Target, a PqqD family protein from Nitrobacteraceae: MKSCVVFRPNPPKLFMLNLNAWLIFELCDGSSPDHVAQRYRKSVADQMSEREADRHLTIGIKNLHDQGLIELKVTD

Starting antibody Fv: VH: QVQLVQSGAEVKKPGASVKVSCKAFGYTSTLYFIHWVRQAPGQGLEWVGWINIYDGQTRYAQKFQGRVTMTRDTSISTAYMELSRLRSDDTAVYYCARSEVIFPGILGSWGQGTMVTVSS VL: DIQMTQSPSSVSASVGDRVTIACQASQYIDSNLNWYQQRPGKAPQLLIYKAYILESGVPSRFSGSGSGTDFTLTINSLQPEDFATYYCQQGYSLRGTFGGGTKLEIK

Folding the sequences together gives this model.
């Protein structure tokens, strides 16, 4: 299993991301929520159902945001 | 599992205001919306608006603009909807419903409803 | 605003029947169509989201289809607990528009 080390500068901290968290981190590129969800489902389609993918994405997004690794903006 | 618990039934006179609360249990993040949806007796569901719990941003259905205010208190995981200048056709059950910020249009959890009766 | 037209407004059917409920959006919403079940005296519950994905715990006799503007909820082999009111709702614009509902009654 491969992982990624990510540095957050304020406050300084190193994080270890497993492959799933790393994938979600990379997908959070400013795209709309629907686009991120579609790409995530496609990336994990051989591993889980679409409902399971949506649930895993939701949890992963919350964890990354809580650690300060991503920002979320909601536009109308 | 997320639960939404709403405040109790209200009886109001025309011209008054009502404030309904919706408390979220079993969730530790603020990354969600609370939508308010009402249902008059024997009628369908009518969307009133939403509040983004993270930043407090709101959006109201045009019909309610100027009469509805949605707020939240993140320290107690509670959202509020206040409807002013009540009239008899505001008599309805008012539901709160929760969506995830990543899936904002999907109302996955619902409160039990709060009956608001507006009568002379 | 996106308007949702749901038909029929009511259906009378027997246990074991197949029932189809239609929902049409006034503009393109991709697959952002959700279905809710409301039993008498209860809050609505999410049944299907994104047109076809069953929520956890929803029996496989329920299915959804469609994209763009035309959507269908199908219930195969109706059970006594399926007699309820069904609502479609668009999740495209974040303005929560619901269809008028379809009341499914026992014949």
């Amino acid at each position: 299993m491969k992982s990624c080390v990510v540095f957050r500068p304020n406050p300084p901290k190193l994080f270890m991301l497993n492959l799933n968290a790393w994938l979600i981190f990379e997908l959070c590129d400013g795209s709309s929520p629907d686009h991120v969800a579609q790409r995530y489902r496609k990336s994990v389609a051989d591993q889980m159902s679409e409902r399971e993918a949506d649930r895993h994405l939701t949890i992963g997004i919350k964890n990354l945001h809580d650690q300060g690794l991503i920002e979320l903006k909601v536009t109308d | 599992q997320v639960q939404l618990v709403q405040s109790g039934a209200e009886v109001k006179k025309p011209g008054a205001s009502v404030k309904v609360s919706c408390k979220a249990f079993g969730y530790t993040s603020t990354l969600y919306f609370i939508h308010w949806v009402r249902q008059a007796p024997g009628q369908g569901l009518e969307w009133v608006g939403w509040i983004n719990i993270y930043d407090g941003q709101t959006r109201y259905a045009q019909k309610f603009q100027g009469r509805v205010t949605m707020t939240r208190d993140t320290s107690i995981s509670t959202a509020y909807m206040e409807l002013s200048r009540l009239r008899s056709d505001d008599t309805a059950v008012y539901y709160c419903a929760r969506s995830e910020v990543i899936f904002p249009g999907i109302l996955g959890s619902w409160g039990q409803g709060t009956m608001v009766t507006v009568s002379s | 605003d996106i308007q949702m037209t749901q038909s029929p407004s009511s259906v009378s059917a027997s246990v074991g029947d197949r029932v189809t409920i239609a929902c049409q959006a006034s503009q393109y919403i991709d697959s952002n169509l959700n279905w809710y079940q409301q039993r008498p005296g209860k809050a609505p519950q999410l049944l299907i989201y994104k047109a076809y994905i069953l929520e956890s715990g929803v029996p496989s006799r329920f299915s959804g289809s469609g994209s763009g503007t035309d959507f269908t909820l199908t219930i195969n082999s109706l059970q006594p607990e399926d007699f309820a009111t069904y609502y479609c709702q668009q999740g495209y614009s974040l303005r929560g528009t619901f269809g008028g509902g379809t009341k499914l009654e026992i014949k």

The site combined a helical surface with a loop running from Leu72 to Asp76. The helices carried acidic Asp34, Glu50 and Asp54, basic Arg51 and Lys62, and nonpolar Ala37 and Ile61. Binder residues are prefixed H: or L: for the heavy or light chain, target residues have no prefix, and numbering is sequential along each chain. All structures and changes in binding were computed, and none was checked by experiment.

## Round 1: L:30, L:49 and L:93

L:Asp30→Asn, L:Tyr49→Asp and L:Ser93→His were made together. The framework residue L:Tyr49 had lain against Asp54 and hydrogen-bonded to it, while L:Ser93 had only brushed Asp76 and L:Asp30 had no regular partner.

The combination was predicted to be detrimental to binding, so the starting design remained the template for further swaps. The variant could not be placed reliably on the target. Trading the tyrosine for an acid beside Asp54 was a plausible cause, though the swaps were not separated.

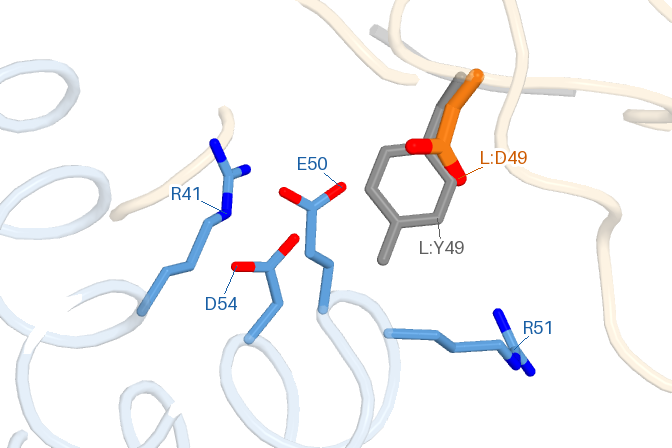
L:Tyr49→Asp near Arg51 and Asp54, with the old side chain gray, the new one orange and target residues blue. Dashes in these pictures mark polar contacts in a single prediction; the description keeps to bonds found in a majority of the models.

## Round 2: L:49

L:Tyr49→Val, on its own, removed the ring and hydroxyl that had met Asp54.

Relative to the template, it was predicted to disfavor complex formation and was dropped. Again no dependable binding geometry emerged. Since valine adds no charge, losing the tyrosine's contacts could explain both this result and the previous one.

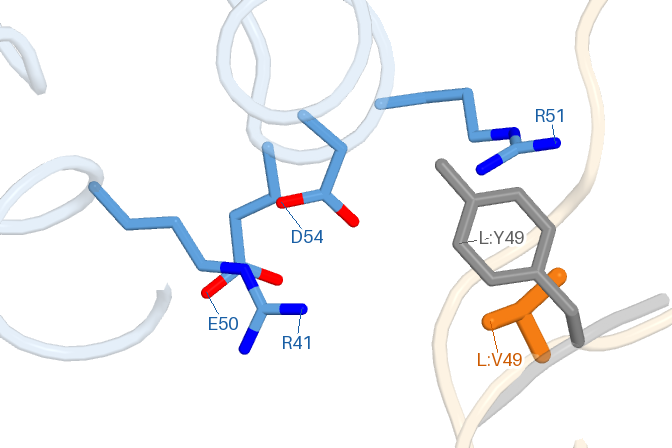
L:Tyr49→Val beside Arg41, Glu50, Arg51 and Asp54.

## Round 3: L:94

L:Leu94→Tyr changed a CDR-L3 residue that had grazed Val74, Thr75 and Asp76.

With this swap, modelled binding appeared essentially unaffected, and the template kept its leucine. The tyrosine rested on Val74, but that contact brought no evident advantage.

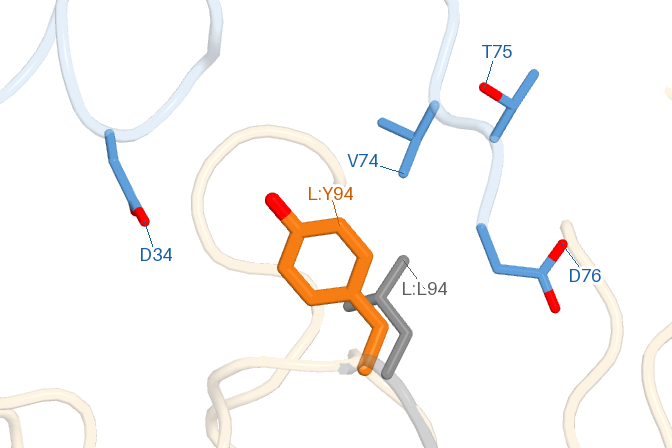
L:Leu94→Tyr beside Val74, Thr75 and Asp76.

## Round 4: H:104

H:Pro104→Arg replaced a CDR-H3 residue that had made no lasting contact with the target.

The swap appeared beneficial to predicted binding and entered the template. The arginine hydrogen-bonded to the backbone of Thr75, and nearby H:Ile102 gained packing against Ile61. The long side chain probably supplied a donor where proline had none, and removing proline may also have let CDR-H3 settle differently.

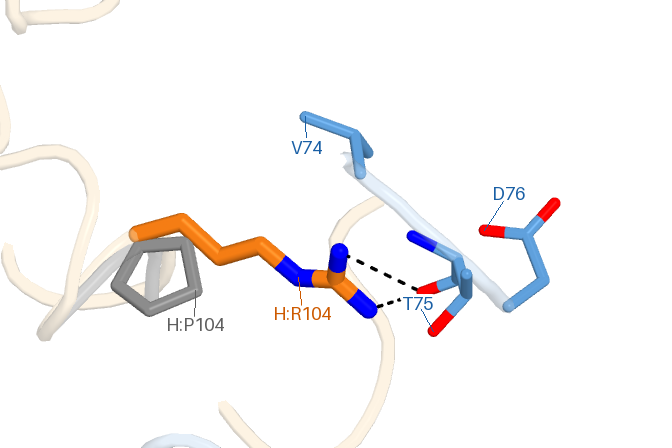
H:Pro104→Arg with Val74, Thr75 and Asp76.

## Round 5: L:52, L:94 and L:96

This round combined L:Tyr52→Arg, L:Leu94→Tyr and L:Gly96→Leu. In CDR-L2, L:Tyr52 had met Glu50 through packing and a hydrogen bond. Neither CDR-L3 residue had a steady partner in this template.

The set was predicted to favor complex formation, and all three swaps were carried forward. L:Arg52 formed a salt bridge with Glu50, L:Tyr94 lay against Asp76, and L:Leu96 found no regular contact. Lys62 lost its hydrogen bond to H:Tyr27 and its salt bridge to H:Glu100, but also its closeness to the like-charged H:Arg98. The new charge pair and packing may both have helped, though this round could not apportion the gain.

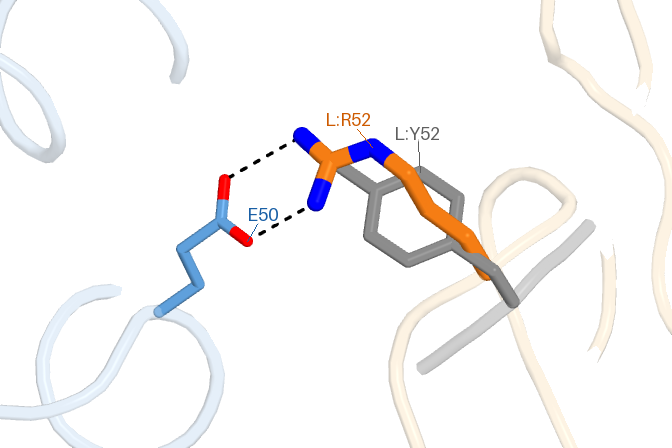
L:Tyr52→Arg next to Glu50.

## Round 6: H:52

H:Asn52→Tyr enlarged a CDR-H2 residue that had scarcely reached Val74.

In its presence, computed binding appeared enhanced, and the swap joined the template. Both the new ring and H:Trp50 now packed against Val74, alongside H:Phe33. Enclosing this nonpolar side chain in aromatic rings was the likely benefit. The H:Glu100 salt bridge to Lys62 also returned, as did the proximity of H:Arg98 to that lysine.

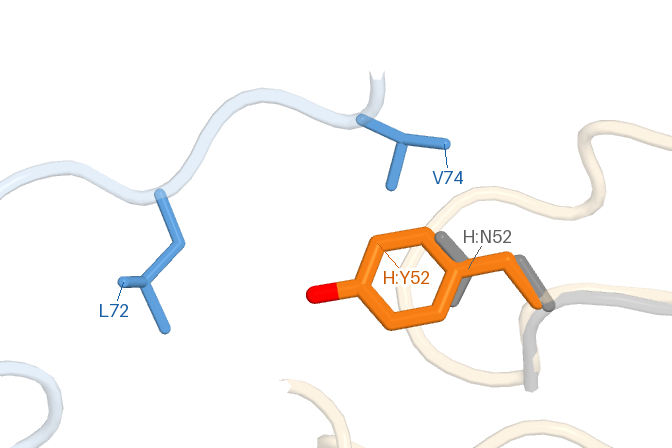
H:Asn52→Tyr with Leu72 and Val74.

## Round 7: H:103

H:Phe103→Arg replaced the CDR-H3 ring that had sat against Ala37 and Asp54.

The prediction showed it as strongly detrimental to binding, and it was discarded. The arginine only skimmed Asp54, forming no salt bridge, and L:Ile53 lost its packing on Arg51. This spot apparently needed nonpolar bulk more than a complementary charge.

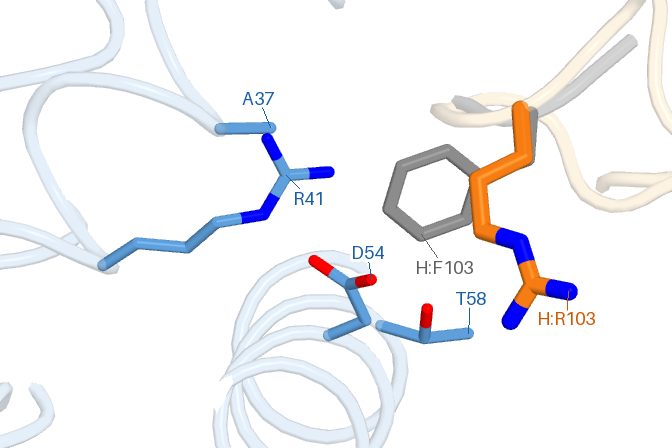
H:Phe103→Arg among Ala37, Arg41, Asp54 and Thr58.

## Round 8: H:52, L:92 and L:94

H:Tyr52→Asn and L:Tyr94→Leu restored two starting residues and were joined by L:Tyr92→Asp. H:Tyr52 had covered Val74 and L:Tyr94 had leaned on Asp76, while L:Tyr92 had no consistent contact.

Relative to the template, the set was predicted to disfavor complex formation sharply and was not kept. L:Leu94 still met Asp76, and L:Asp92 found no partner. H:Asn52 hardly reached Val74, and H:Trp50 lost that contact, while the H:Glu100 salt bridge disappeared. Undoing the gains of round 6 probably accounted for part of the loss.

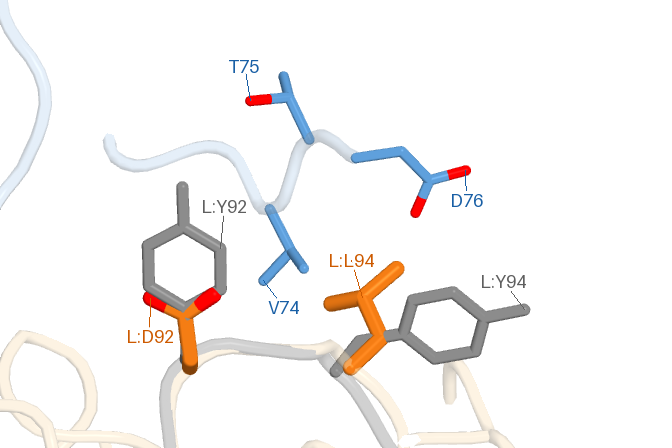
L:Tyr94→Leu and L:Tyr92→Asp with Val74, Thr75 and Asp76.

## Round 9: L:94

L:Tyr94→Glu put an acid in place of the ring resting on Asp76.

With it, modelled binding appeared greatly diminished, so the tyrosine stayed. The glutamate made only glancing contact with Asp76, and new packing of H:Gln57 on Val74 and H:Ile102 on Pro33 did not compensate. Repulsion between the carboxylates likely compounded the loss of the ring.

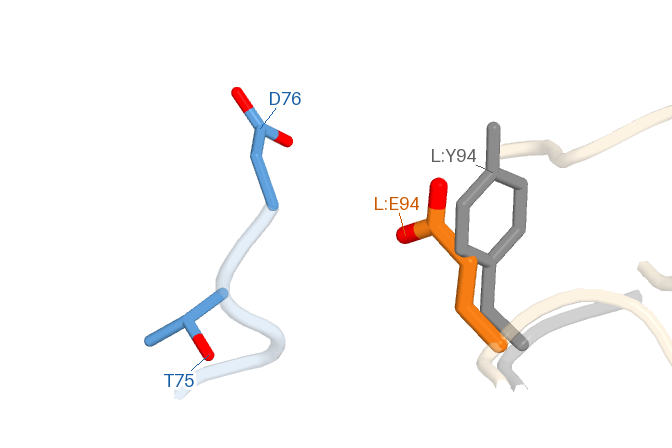
L:Tyr94→Glu near Thr75 and Asp76.

## Round 10: H:57, H:104 and L:52

The swaps were H:Gln57→Glu, H:Arg104→Ile and L:Arg52→Tyr. H:Gln57 had brushed Val74, H:Arg104 had bonded to the Thr75 backbone, and L:Arg52 had paired with Glu50.

Together they appeared highly detrimental to predicted binding, and the template stood. Neither new heavy-chain residue engaged the target, while L:Tyr52 offered Glu50 packing and a hydrogen bond in place of the salt bridge. Packing of H:Ser29 on Lys62 and L:Tyr49 on Arg51 was also lost. Removing both arginines was a likely cause, although their separate shares were unknown.

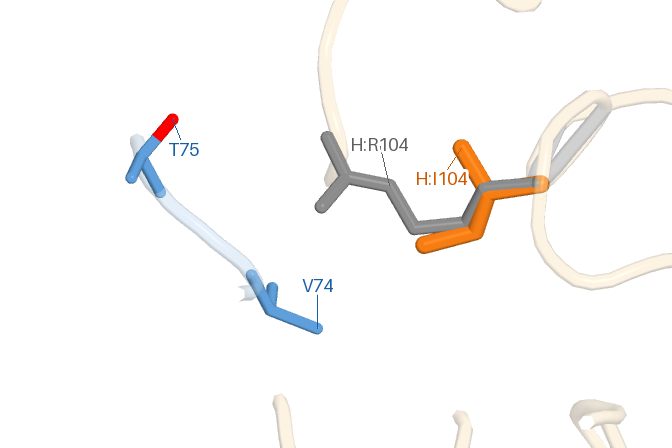
H:Arg104→Ile beside Val74 and Thr75.

## Round 11: H:31

H:Leu31→Ile reshaped a CDR-H1 side chain nestled among Lys62, His65 and Leu72.

The swap was predicted to leave complex formation about the same and was not adopted. Isoleucine kept those contacts and added Ile61. Elsewhere, H:Ile102 traded Leu57 for Pro33, L:Tyr49 lost Arg51, and L:Arg52 came near the like-charged Arg41. Either aliphatic shape seemed to suit the position.

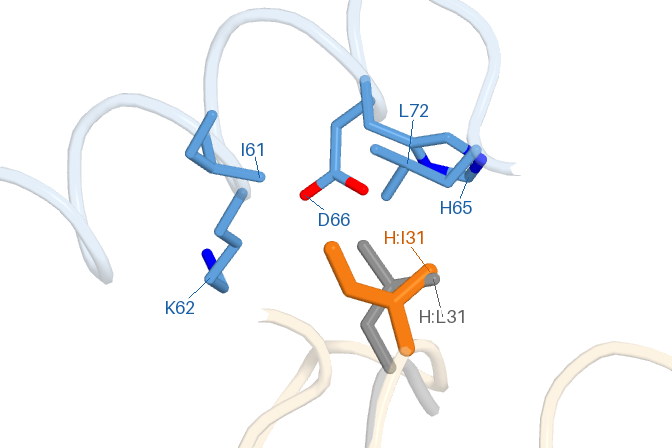
H:Leu31→Ile among Ile61, Lys62, His65 and Leu72.

## Round 12: H:31

H:Leu31→His brought a polar ring to the same contacts with Lys62, His65 and Leu72.

In its presence, computed binding appeared diminished, and leucine was retained. Histidine preserved the packing and even added hydrogen bonds to His65 and Asp66, so its contacts alone did not explain the result. Those bonds may not have repaid the cost of taking a polar group out of water.

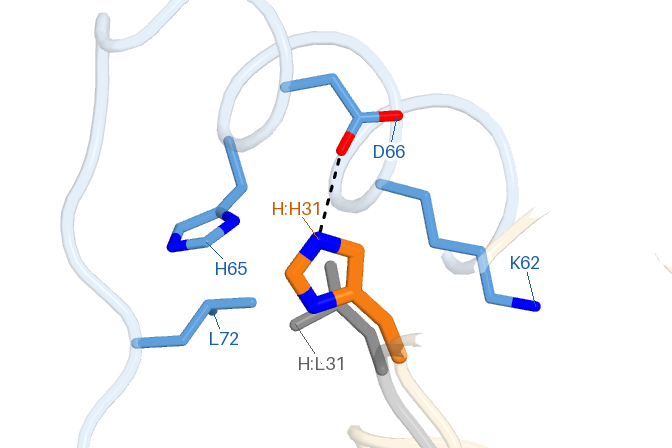
H:Leu31→His among Lys62, His65, Asp66 and Leu72.

## Round 13: L:94

L:Tyr94→Leu, this time alone, removed the ring lying against Asp76.

It was predicted to be detrimental to binding and was set aside. Leucine still packed there, but H:Arg104 lost its hydrogen bond to Thr75 and L:Tyr49 its contact with Arg51. The tyrosine may have helped position H:Arg104, which would fit its lack of effect in round 3, before that arginine was present.

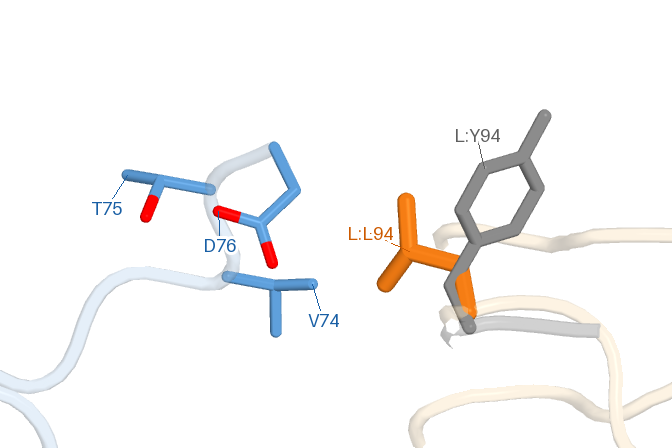
L:Tyr94→Leu beside Val74, Thr75 and Asp76.

## Round 14: H:59, L:53 and L:94

H:Arg59→Gln, L:Ile53→Gly and L:Tyr94→Phe came together. H:Arg59 had formed a salt bridge with Asp76, L:Tyr94 had rested on that same residue, and L:Ile53 had lain across Glu50 and Arg51.

Relative to the template, the trio was predicted to disfavor complex formation heavily and was rejected. No trustworthy arrangement of the complex was found. Losing the salt bridge and the isoleucine's packing could each have mattered, and phenylalanine at L:94 could not be judged separately.

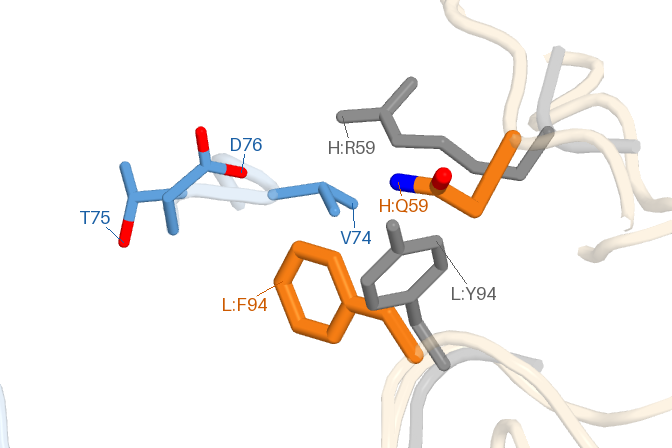
L:Tyr94→Phe and H:Arg59→Gln with Val74, Thr75 and Asp76.

## Round 15: H:33, H:103 and L:52

H:Phe33→Leu, H:Phe103→Ser and L:Arg52→Ile altered three loops. H:Phe33 had touched Val74, H:Phe103 had covered Ala37 and Asp54, and L:Arg52 had paired with Glu50.

With these swaps, modelled binding appeared much diminished, and none was kept. None of the new residues held a contact. H:Leu31 shifted from Lys62 and Leu72 to Ile61, H:Tyr52 hydrogen-bonded to the Leu72 backbone, and H:Tyr54 met Glu71. The binder seemed to have slipped after losing several anchors at once.

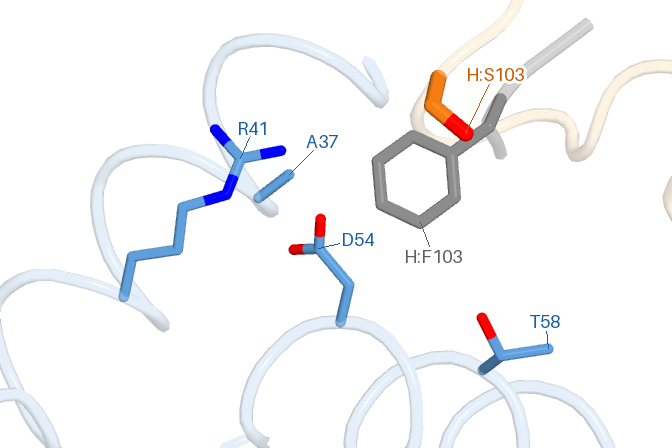
H:Phe103→Ser among Ala37, Arg41, Asp54 and Thr58.

## The resulting design and the target's preferences

The best design was the template reached in round 6: VH: QVQLVQSGAEVKKPGASVKVSCKAFGYTSTLYFIHWVRQAPGQGLEWVGWIYIYDGQTRYAQKFQGRVTMTRDTSISTAYMELSRLRSDDTAVYYCARSEVIFRGILGSWGQGTMVTVSS VL: DIQMTQSPSSVSASVGDRVTIACQASQYIDSNLNWYQQRPGKAPQLLIYKARILESGVPSRFSGSGSGTDFTLTINSLQPEDFATYYCQQGYSYRLTFGGGTKLEIK

It carried H:Asn52→Tyr, H:Pro104→Arg, L:Tyr52→Arg, L:Leu94→Tyr and L:Gly96→Leu. Its predicted binding was far better than that of the start, although the modelled interface was only moderately certain.

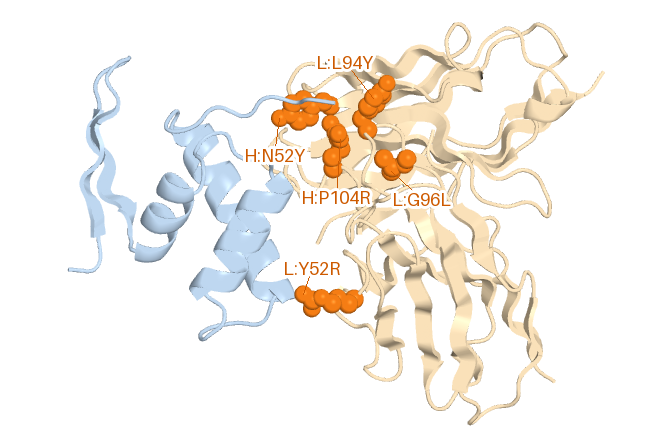
The whole final complex, with the target pale blue, the binder pale orange and side chains that differ from the start as orange spheres.

At the target's loop, the predictions favored aromatic cover for Val74, with tyrosine at H:52 joining H:Phe33 and H:Trp50. They also favored a long hydrogen-bond donor, arginine, at H:104 for the Thr75 backbone and, in its company, tyrosine at L:94 against Asp76. On the helices, they favored phenylalanine at H:103 over Ala37 and Asp54, tyrosine at L:49 beside Asp54, and leucine or isoleucine at H:31. Support for arginines at L:52 and H:59, facing Glu50 and Asp76, came only from combined swaps, as did that for H:Phe33 and L:Ile53. The contribution of L:Leu96 was never isolated.

The predictions went against glutamate at L:94, valine at L:49, histidine at H:31 and arginine at H:103. On this charged surface, they rewarded a polar contact added from a previously idle position, but not polar groups substituted for side chains that already packed well.